# Side chains at an antibody interface with ribosome-binding factor A

The target was ribosome-binding factor A from a Burkholderiaceae bacterium.

Target sequence: MKPATKPGRGLRIADQIQRDLAEMIQREVSVERAGLVTLTGVEVTPDYAHAKVYFTIIGAPVEAAQQILDNKAGYFHSLLFKRLTIHTIPRLTFVHDESVVRGIEIDRLIDQANKDLSG

Starting antibody Fv: VH: QVQLVESGGGLVQPGGSLRLSCAASGFTSRALLMSWVRQAPGKGLEWVSAIDVYSGITYYADSVKGRFTISRDNSKNTLYLQMNSLRAEDTAVYYCARGDYSPEGTLAIAVWGQGTLVTVSS VL: QSALTQPASVSGSPGQSITISCTGTSSDIGKYDFVSWYQQHPGKAPKLMIYGVSTRPSGVSNRFSGSKSGNTASLTISGLQAGDEADYYCSSFDLRKRKTVFGTGTKVEIK

Computed backbone of the complex, before any changes:
């Protein structure tokens, strides 16, 4: 999950978009075709015109999930328009979150080092 | 060196309630699902419930749906299981479990707690 | 949701190889590579031995190997040692139902 260390309206909107999109994806994106998509963060530009939506995937190739999400971005935008009370609904860009993959590799190295010390 | 420590188990009468807690410490950067898994004495492992750490969406085994509620306090890095309307068949060791994303795009329980015993007996 | 089916017990002599089967359906084992295996000694929490069907986490002996064919996964323990005597559980994730499924468990005995 992206750090929630910056308080304010933009952060609340990003969190709300993440929750709403996660529910929409659960209903609208086939796990059979796209696997299980998990949203790890949302970053909204200061003017609220654009949002980067970070995701991870299990059970399918990243490229397949990416294409399905990209194809539905406009549809999700229209659904957010009906749900949110903000003046501008951000246009969505889905970005694979490679930091989760790197975090797993770092944790493996730390676990090995600690095992050597702990015995 | 991620650790999960459960607490809150004990003896309770049928129909009673308990709340289990699981405190997580150490690195947790790759967790996707936090889960409760139980094991009745002399029996196998049974998945009970999970929560998606990002979306907060919750999932339940049919045997506990409507009676148990999983929740998470992100500020304290703590997982909870509220157990209501307890029955004798809920007697088990309850494990807190962390489901990790792997580089291969899979999910597995990489970290288990030590377990806390819940006994439901009249 | 039905548990994954494992034999109740498997036995072998020190130094031998044994194989534990784990049978499910296309939705939990066959279609996806979510199979994992856990070792549990009495009174202890389970320990992850294999994930992603065949991958060993760091620190797990190369005597443990995993595979699958169709809807059946297998854990093979080569060079059996006394410390391998434990209960073994397979597990998978049902993507459609968003639920974890465990096997019925197999006791490995050294004779």
């Amino acid at each position: 999950m992206k750090p929630a260390t910056k308080p304010g309206r933009g952060l609340r909107i990003a969190d709300q978009i993440q929750r709403d999109l996660a529910e929409m994806i659960q209903r609208e994106v086939s796990v059979e075709r796209a696997g299980l998509v998990t949203l790890t963060g949302v970053e909204v530009t200061p003017d609220y015109a654009h949002a980067k939506v970070y995701f991870t995937i299990i059970g399918a190739p990243v490229e397949a999930a990416q294409q399905i999400l990209d194809n539905k971005a406009g549809y999700f935008h229209s659904l957010l328009f009906k749900r949110l009370t903000i003046h501008t609904i951000p246009r969505l860009t889905f970005v694979h979150d490679e930091s989760v993959v790197r975090g797993i590799e770092i944790d493996r190295l730390i676990d090995q080092a600690n095992k050597d010390l702990s015995g | 060196q991620v650790q999960l420590v459960e607490s809150g188990g004990g003896l309770v009468q049928p129909g009673g309630s308990l709340r289990l807690s699981c405190a997580a410490s150490g690195f947790t950067s790759r967790a996707l699902l936090m889960s409760w898994v139980r094991q009745a004495p002399g029996k196998g492992l049974e998945w009970v419930s999970a929560i998606d750490v990002y979306s907060g969406i919750t999932y339940y085994a049919d045997s506990v749906k409507g009676r148990f509620t999983i929740s998470r306090d992100n500020s304290k890095n703590t997982l909870y299981l509220q157990m209501n309307s307890l029955r004798a068949e809920d007697t088990a060791v309850y494990y807190c479990a962390r489901g990790d994303y792997s580089p291969e795009g899979t999910l597995a329980i990489a970290v288990w707690g030590q377990g806390t015993l819940v006994t439901v007996s009249s | 949701q039905s548990a994954l089916t494992q034999p109740a017990s498997v036995s072998g002599s020190p130094g031998q190889s044994i194989t534990i089967s784990c049978t499910g359906t296309s939705s939990d084992i066959g279609k996806y590579d979510f199979v994992s295996w856990y070792q549990q000694h009495p009174g202890k929490a389970p320990k992850l031995m294999i994930y992603g069907v065949s991958t060993r986490p760091s620190g797990v002996s190369n005597r443990f190997s995993g595979s699958k064919s169709g809807n059946t996964a297998s854990l093979t323990i080569s060079g059996l040692q006394a410390g391998d005597e434990a209960d073994y559980y397979c597990s998978s994730f049902d993507l459609r139902k968003r639920k974890t499924v465990f096997g019925t468990g197999t006791k490995v005995e050294i004779k």

All structures and effects on binding were computed, and none was measured.

## Heavy-chain loops over the target's strands

The first step, H:Tyr54 to Ile, was predicted to impair binding severely. (H: and L: mark the heavy and light chains, each numbered sequentially; target residues have no prefix.) In CDR-H2, the tyrosine had lain against Thr38, Leu39 and Thr40. The variant could not be placed reliably on the target, perhaps because a short, branched side chain could not cover the strand as the ring had.

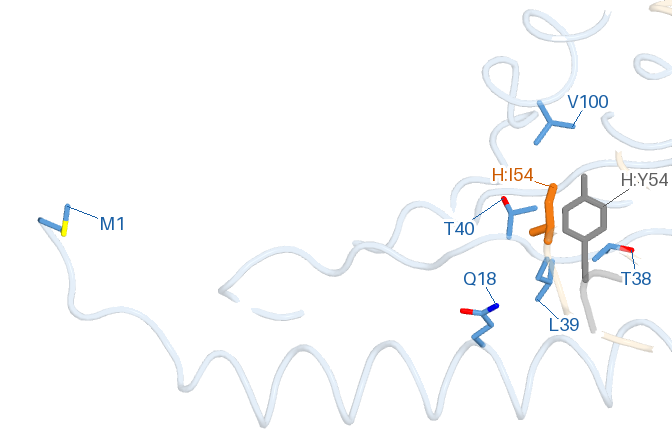
H:Tyr54 to Ile near Thr38, Leu39 and Thr40, with the old side chain gray, the new one orange and target residues blue. The close-ups each come from a single predicted structure, whose polar contacts are dashed; the description keeps to bonds found in a majority of the models.

Next, H:Leu33 to Phe with H:Gly99 to Ser improved predicted binding, and both entered the working design. The CDR-H1 leucine had made no lasting contact, whereas phenylalanine reached Leu36. Position H:99 in CDR-H3 had no steady partner in either form. The added hydrophobic contact was a plausible cause, although neither substitution was tested alone.

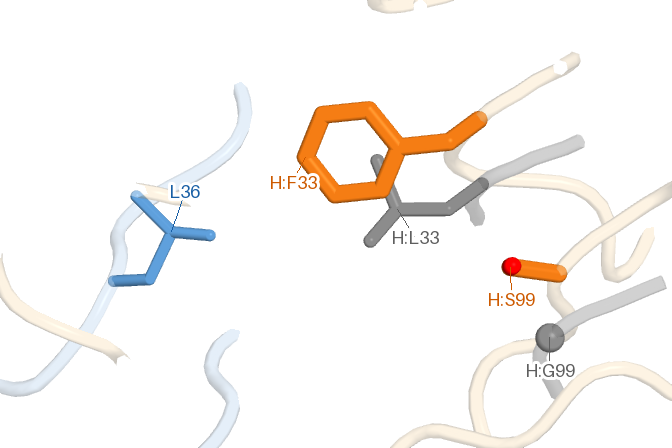
H:Leu33 to Phe and H:Gly99 to Ser, shown with Leu36.

Changing the neighboring H:Leu32 to Arg was predicted to impair binding, so leucine stayed. It had touched Thr38; arginine kept that contact, hydrogen-bonded to the same threonine and reached Leu36. However, the antibody shifted: H:Tyr101 traded Ile104 for Thr38, and L:Phe93 and L:Leu95 came away from Ile58. The lost hydrophobic packing probably outweighed the local gains.

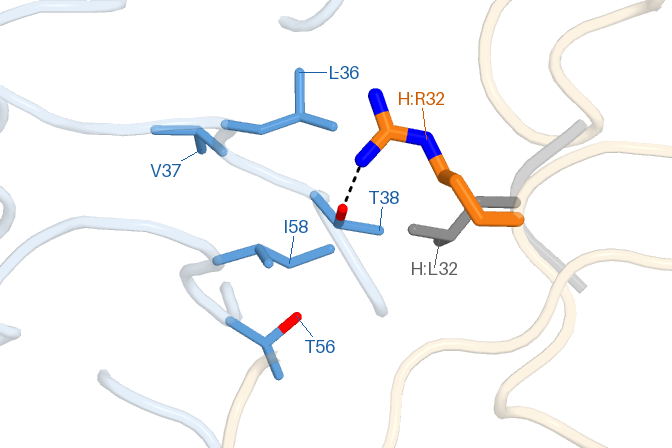
H:Leu32 to Arg among Leu36, Thr38, Thr56 and Ile58.

Pairing H:Leu32 to Phe with L:Lys31 to Glu impaired modelled binding and was set aside. The ring added Ile58 to the Thr38 contact, and H:Ile57 gained contact with Gln26. In CDR-L1, the lysine's faint contact with Glu32 vanished. Placing an acid near Glu32 may have been costly, but the bulkier ring could also have been responsible.

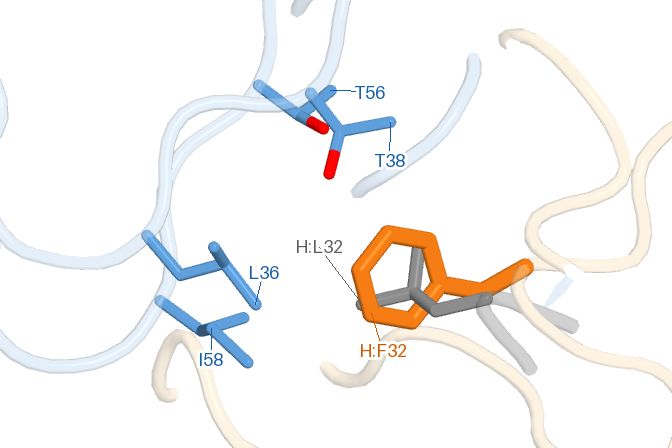
H:Leu32 to Phe among Leu36, Thr38, Thr56 and Ile58.

## The Ile104 helix and the Gly59 loop

Together, H:Arg30 to Asn and H:Asp52 to Asn were predicted to improve binding, and both were kept. Position H:30 in CDR-H1 gave up Ile104 and a salt bridge to Asp107, settling against Val100. In CDR-H2, a marginal contact with Thr38 became a hydrogen bond; a neutral amide may have suited that hydroxyl better than a charge that is costly to bury. Meanwhile H:Leu32 gained Ile58, and H:Tyr101 left Ile58 and Ile104 for Thr56. Either substitution could have driven the gain.

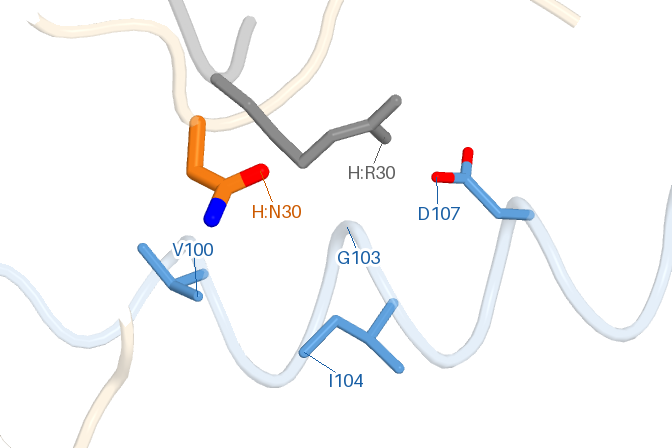
H:Arg30 to Asn beside Val100, Ile104 and Asp107.

The following step combined H:Gly105 to Arg with L:Arg96 to Ser, and predicted binding improved. Both joined the working design. In CDR-H3, arginine preserved the glycine's backbone hydrogen bond to Gly59, lay against the target's Ile57 and hydrogen-bonded to the backbone of Ala60. Its long stem and donor-rich tip seemed well matched to a strand opening into a loop. In CDR-L3, serine lost the salt bridge to Glu32 and only grazed Val31. Along the helix, H:Asn30 moved from Val100 to Ile104, H:Ser29 took up Val100, and H:Pro103 met Arg108.

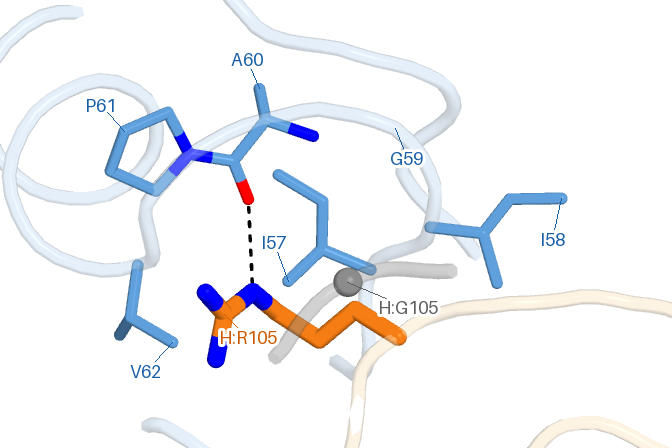
H:Gly105 to Arg beside the target segment from Ile57 to Val62.

A large predicted impairment followed H:Asn30 to Leu with H:Arg105 to Lys, and neither was retained. The original residues had engaged Ile104 and the Gly59 loop, but the variant gave no trustworthy complex to compare. Lysine kept the charge while offering less hydrogen bonding, a possible explanation that could not be separated from the leucine's effect.

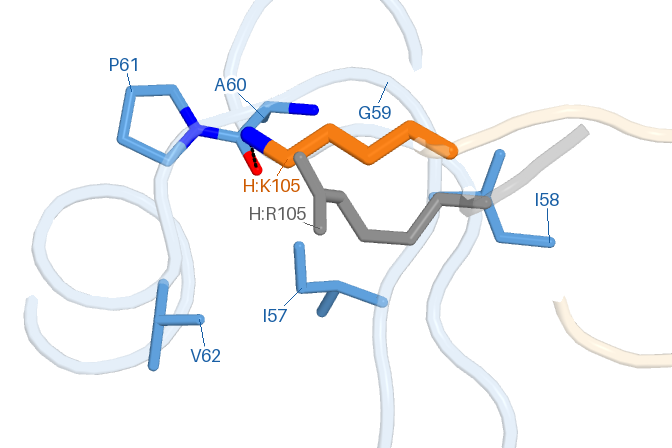
H:Arg105 to Lys with the target's Ile57, Gly59 and Ala60.

H:Ser29 to Val with H:Tyr101 to Thr was predicted to impair binding greatly and was dropped. Both original residues had touched Val100, and the CDR-H3 tyrosine also reached Thr56. The variant's placement was too uncertain to assign contacts. Threonine may have been too short to span strand and helix.

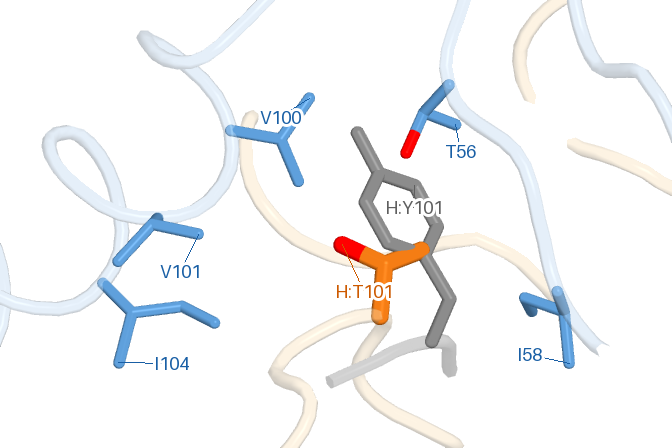
H:Tyr101 to Thr near Thr56, Ile58, Val100 and Ile104.

With H:Ile57 to Val and H:Arg105 to Gly, computed binding was sharply impaired, leaving the working design unchanged. The shorter CDR-H2 side chain no longer reached Gln26. Glycine kept the Gly59 backbone bond but lost the target's Ile57 and Ala60. The losses spread: H:Tyr59 lost its hydrogen bond to Gln26, and Arg108 parted from both H:Pro103 and its salt-bridge partner H:Glu104.

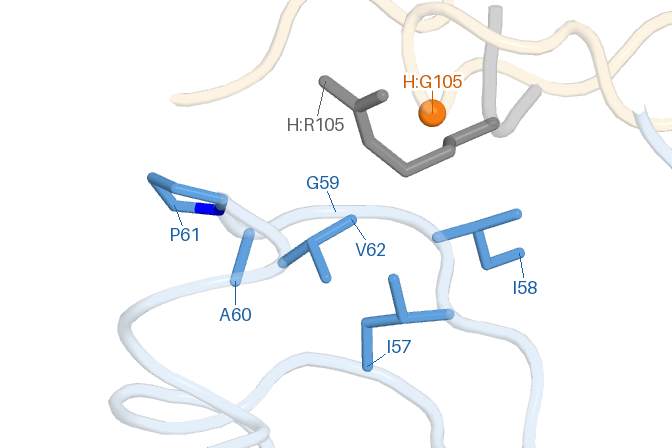
H:Arg105 to Gly with the target's Ile57, Gly59 and Ala60.

Restoring two starting residues, H:Asn30 to Arg and H:Arg105 to Gly, was predicted to impair binding heavily and was not adopted. H:Arg30 touched Val100 as well as Ile104 but formed no salt bridge. Glycine again held only Gly59, while H:Ser29 left Val100 and H:Pro103 left Arg108. The backbone bond alone appeared to be a poor substitute for the fuller grip on the loop.

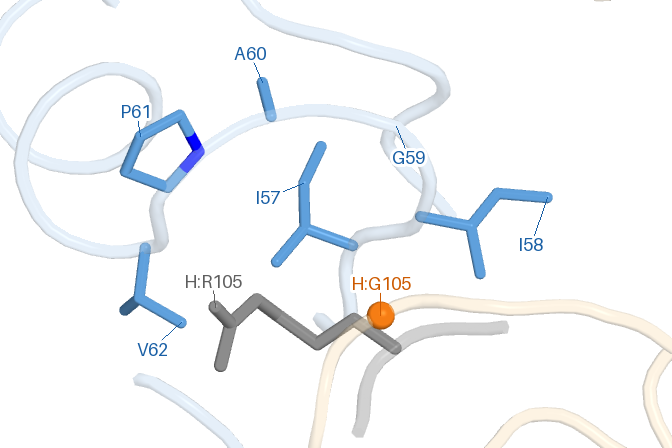
H:Arg105 to Gly alongside target residues Ile57 through Val62.

## Around Leu36, Gln26 and the CDR-H3 tip

On its own, L:Arg98 to Val was predicted to improve binding, and it was carried forward. Both side chains rested on Leu36, so a compact hydrophobic residue in CDR-L3 probably suited that leucine better than a flexible, charged one. L:Leu95 gained Gly59, although it and L:Phe93 left Leu36 and H:Tyr59 lost its bond to Gln26. The contacts alone did not explain the gain.

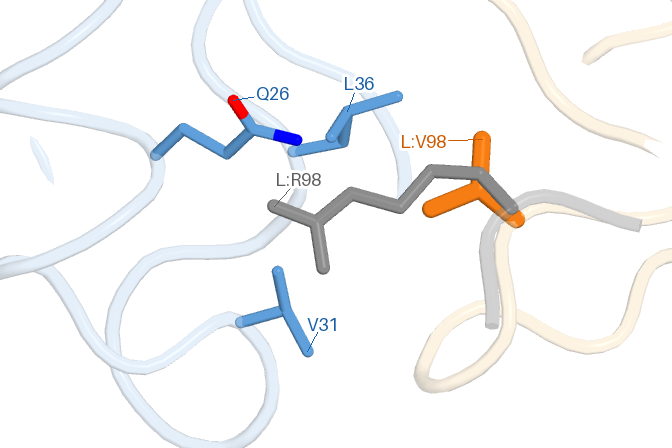
L:Arg98 to Val near Gln26, Val31 and Leu36.

Shortening H:Ile57 to Ser and H:Glu104 to Asp strongly impaired predicted binding, and the pair was discarded. Serine scarcely reached Gln26, where isoleucine had packed. Aspartate kept the negative charge but lost the Arg108 salt bridge, presumably for want of one methylene group. H:Pro103 also separated from Glu105 and Arg108, and H:Ser29 from Val100.

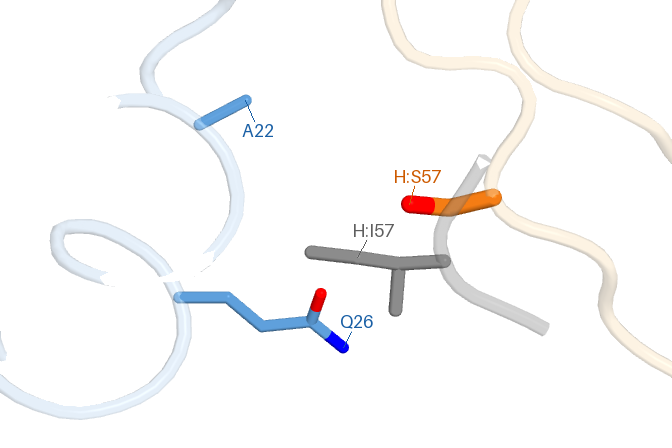
H:Ile57 to Ser beside Ala22 and Gln26.

H:Asn30 to Arg and H:Arg105 to Gly then recurred, now alongside L:Val98, and were predicted to impair binding, though less drastically than before. Neither was kept. H:Arg30 retained Ile104 and this time formed the Asp107 salt bridge, which may have softened the loss. Glycine held Gly59 but gave up the target's Ile57, Ile58, Ala60 and Val62. H:Ser29 lost Val100, and H:Pro103 lost Glu105.

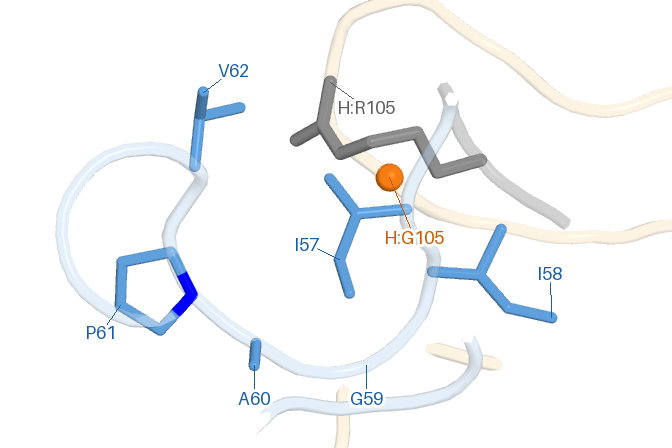
H:Arg105 to Gly with the target's Ile57, Ile58, Gly59, Ala60 and Val62.

## The light chain at Ile58

L:Phe34 to Leu with L:Asp94 to Leu left predicted binding about the same, and the working design stood. In CDR-L1, leucine kept the ring's contact with Ile58 but not with Gly59. Position L:94 had no stable contact before or after. L:Phe93 regained Leu36 while H:Arg105 lost Ile58, so small gains and losses may have cancelled.

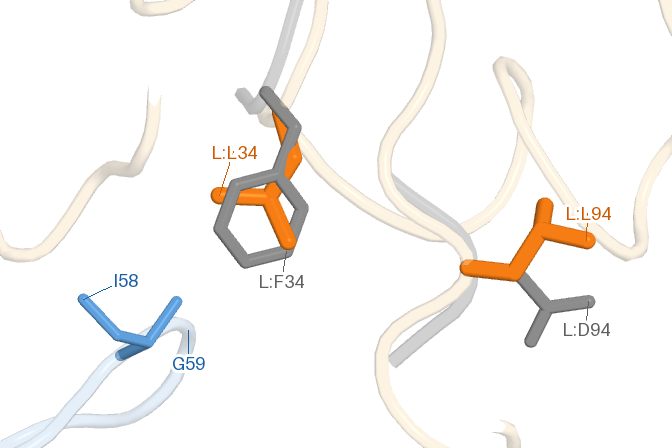
L:Phe34 to Leu and L:Asp94 to Leu, shown with Ile58 and Gly59.

## CDR-H2 at Thr38

Binding was predicted to be greatly impaired by H:Asn52 to Ser with H:Glu104 to Ser, so both were left behind. The serines lost the Thr38 hydrogen bond and the Arg108 salt bridge, respectively. Although H:Tyr54 gained Leu39, H:Ser29 left Val100 and H:Pro103 left Val101 and Glu105. Either missing polar link could have accounted for much of the decline.

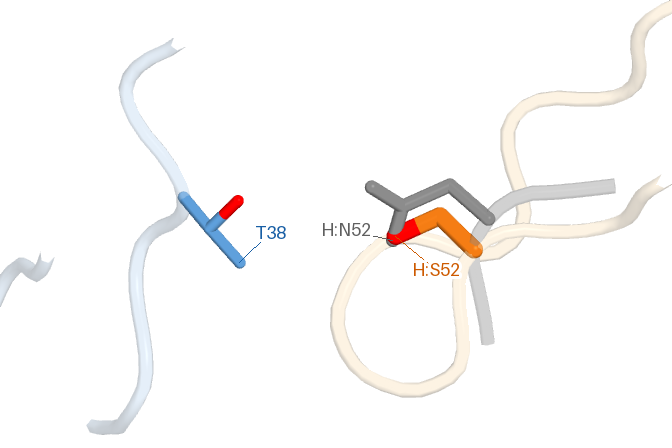
H:Asn52 to Ser next to Thr38.

The single substitution H:Tyr54 to Lys severely impaired modelled binding and was rejected. Lysine touched Thr38 but, unlike tyrosine, missed Thr40. Farther away, H:Ser29 lost Val100, H:Leu32 lost Ile58, and H:Arg105 lost its backbone bond to Gly59. Together with the isoleucine result, this suggested that the broad ring helped seat the whole antibody.

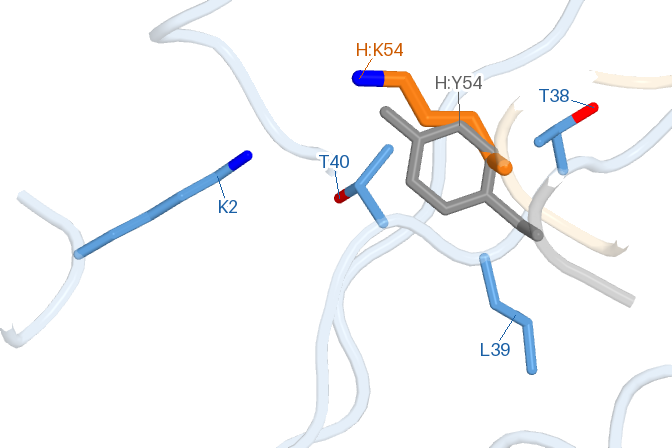
H:Tyr54 to Lys near Thr38, Leu39 and Thr40.

## The whole interface

The best design carried H:Arg30 to Asn, H:Leu33 to Phe, H:Asp52 to Asn, H:Gly99 to Ser, H:Gly105 to Arg, L:Arg96 to Ser and L:Arg98 to Val. Together they were predicted to improve binding greatly over the start, with a confidently modelled interface.

Final sequence: VH: QVQLVESGGGLVQPGGSLRLSCAASGFTSNALFMSWVRQAPGKGLEWVSAINVYSGITYYADSVKGRFTISRDNSKNTLYLQMNSLRAEDTAVYYCARSDYSPERTLAIAVWGQGTLVTVSS VL: QSALTQPASVSGSPGQSITISCTGTSSDIGKYDFVSWYQQHPGKAPKLMIYGVSTRPSGVSNRFSGSKSGNTASLTISGLQAGDEADYYCSSFDLSKVKTVFGTGTKVEIK

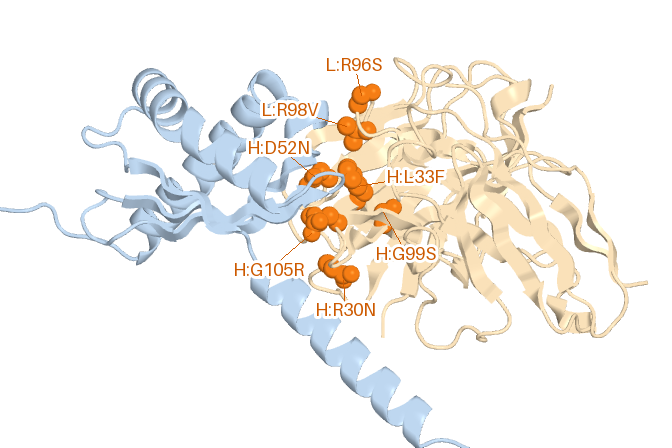
The final complex, with the target pale blue, the antibody pale orange and side chains that differ from the start as orange spheres.

On the target's strands, the predictions favored tyrosine at H:54 across Thr38 and Thr40, a neutral amide at H:52 for Thr38, and hydrophobic side chains at H:33 and L:98 over Leu36. Ile58 was surrounded by nonpolar residues, including H:Leu32, H:Leu107, L:Phe34, L:Phe93 and L:Leu95. The favored design also used arginine at H:105 along the Gly59 loop, isoleucine at H:57 against Gln26, and tyrosine at H:101 between Thr56 and Val100. On the helix, H:Asn30 and H:Pro103 met Ile104, while glutamate at H:104 reached Arg108.

The predictions argued most directly against isoleucine or lysine at H:54 and against arginine at H:32 or L:98, since those comparisons were made singly. Paired substitutions gave less certain grounds to avoid smaller side chains at H:52, H:57, H:101, H:104 and H:105, even when the charge was preserved.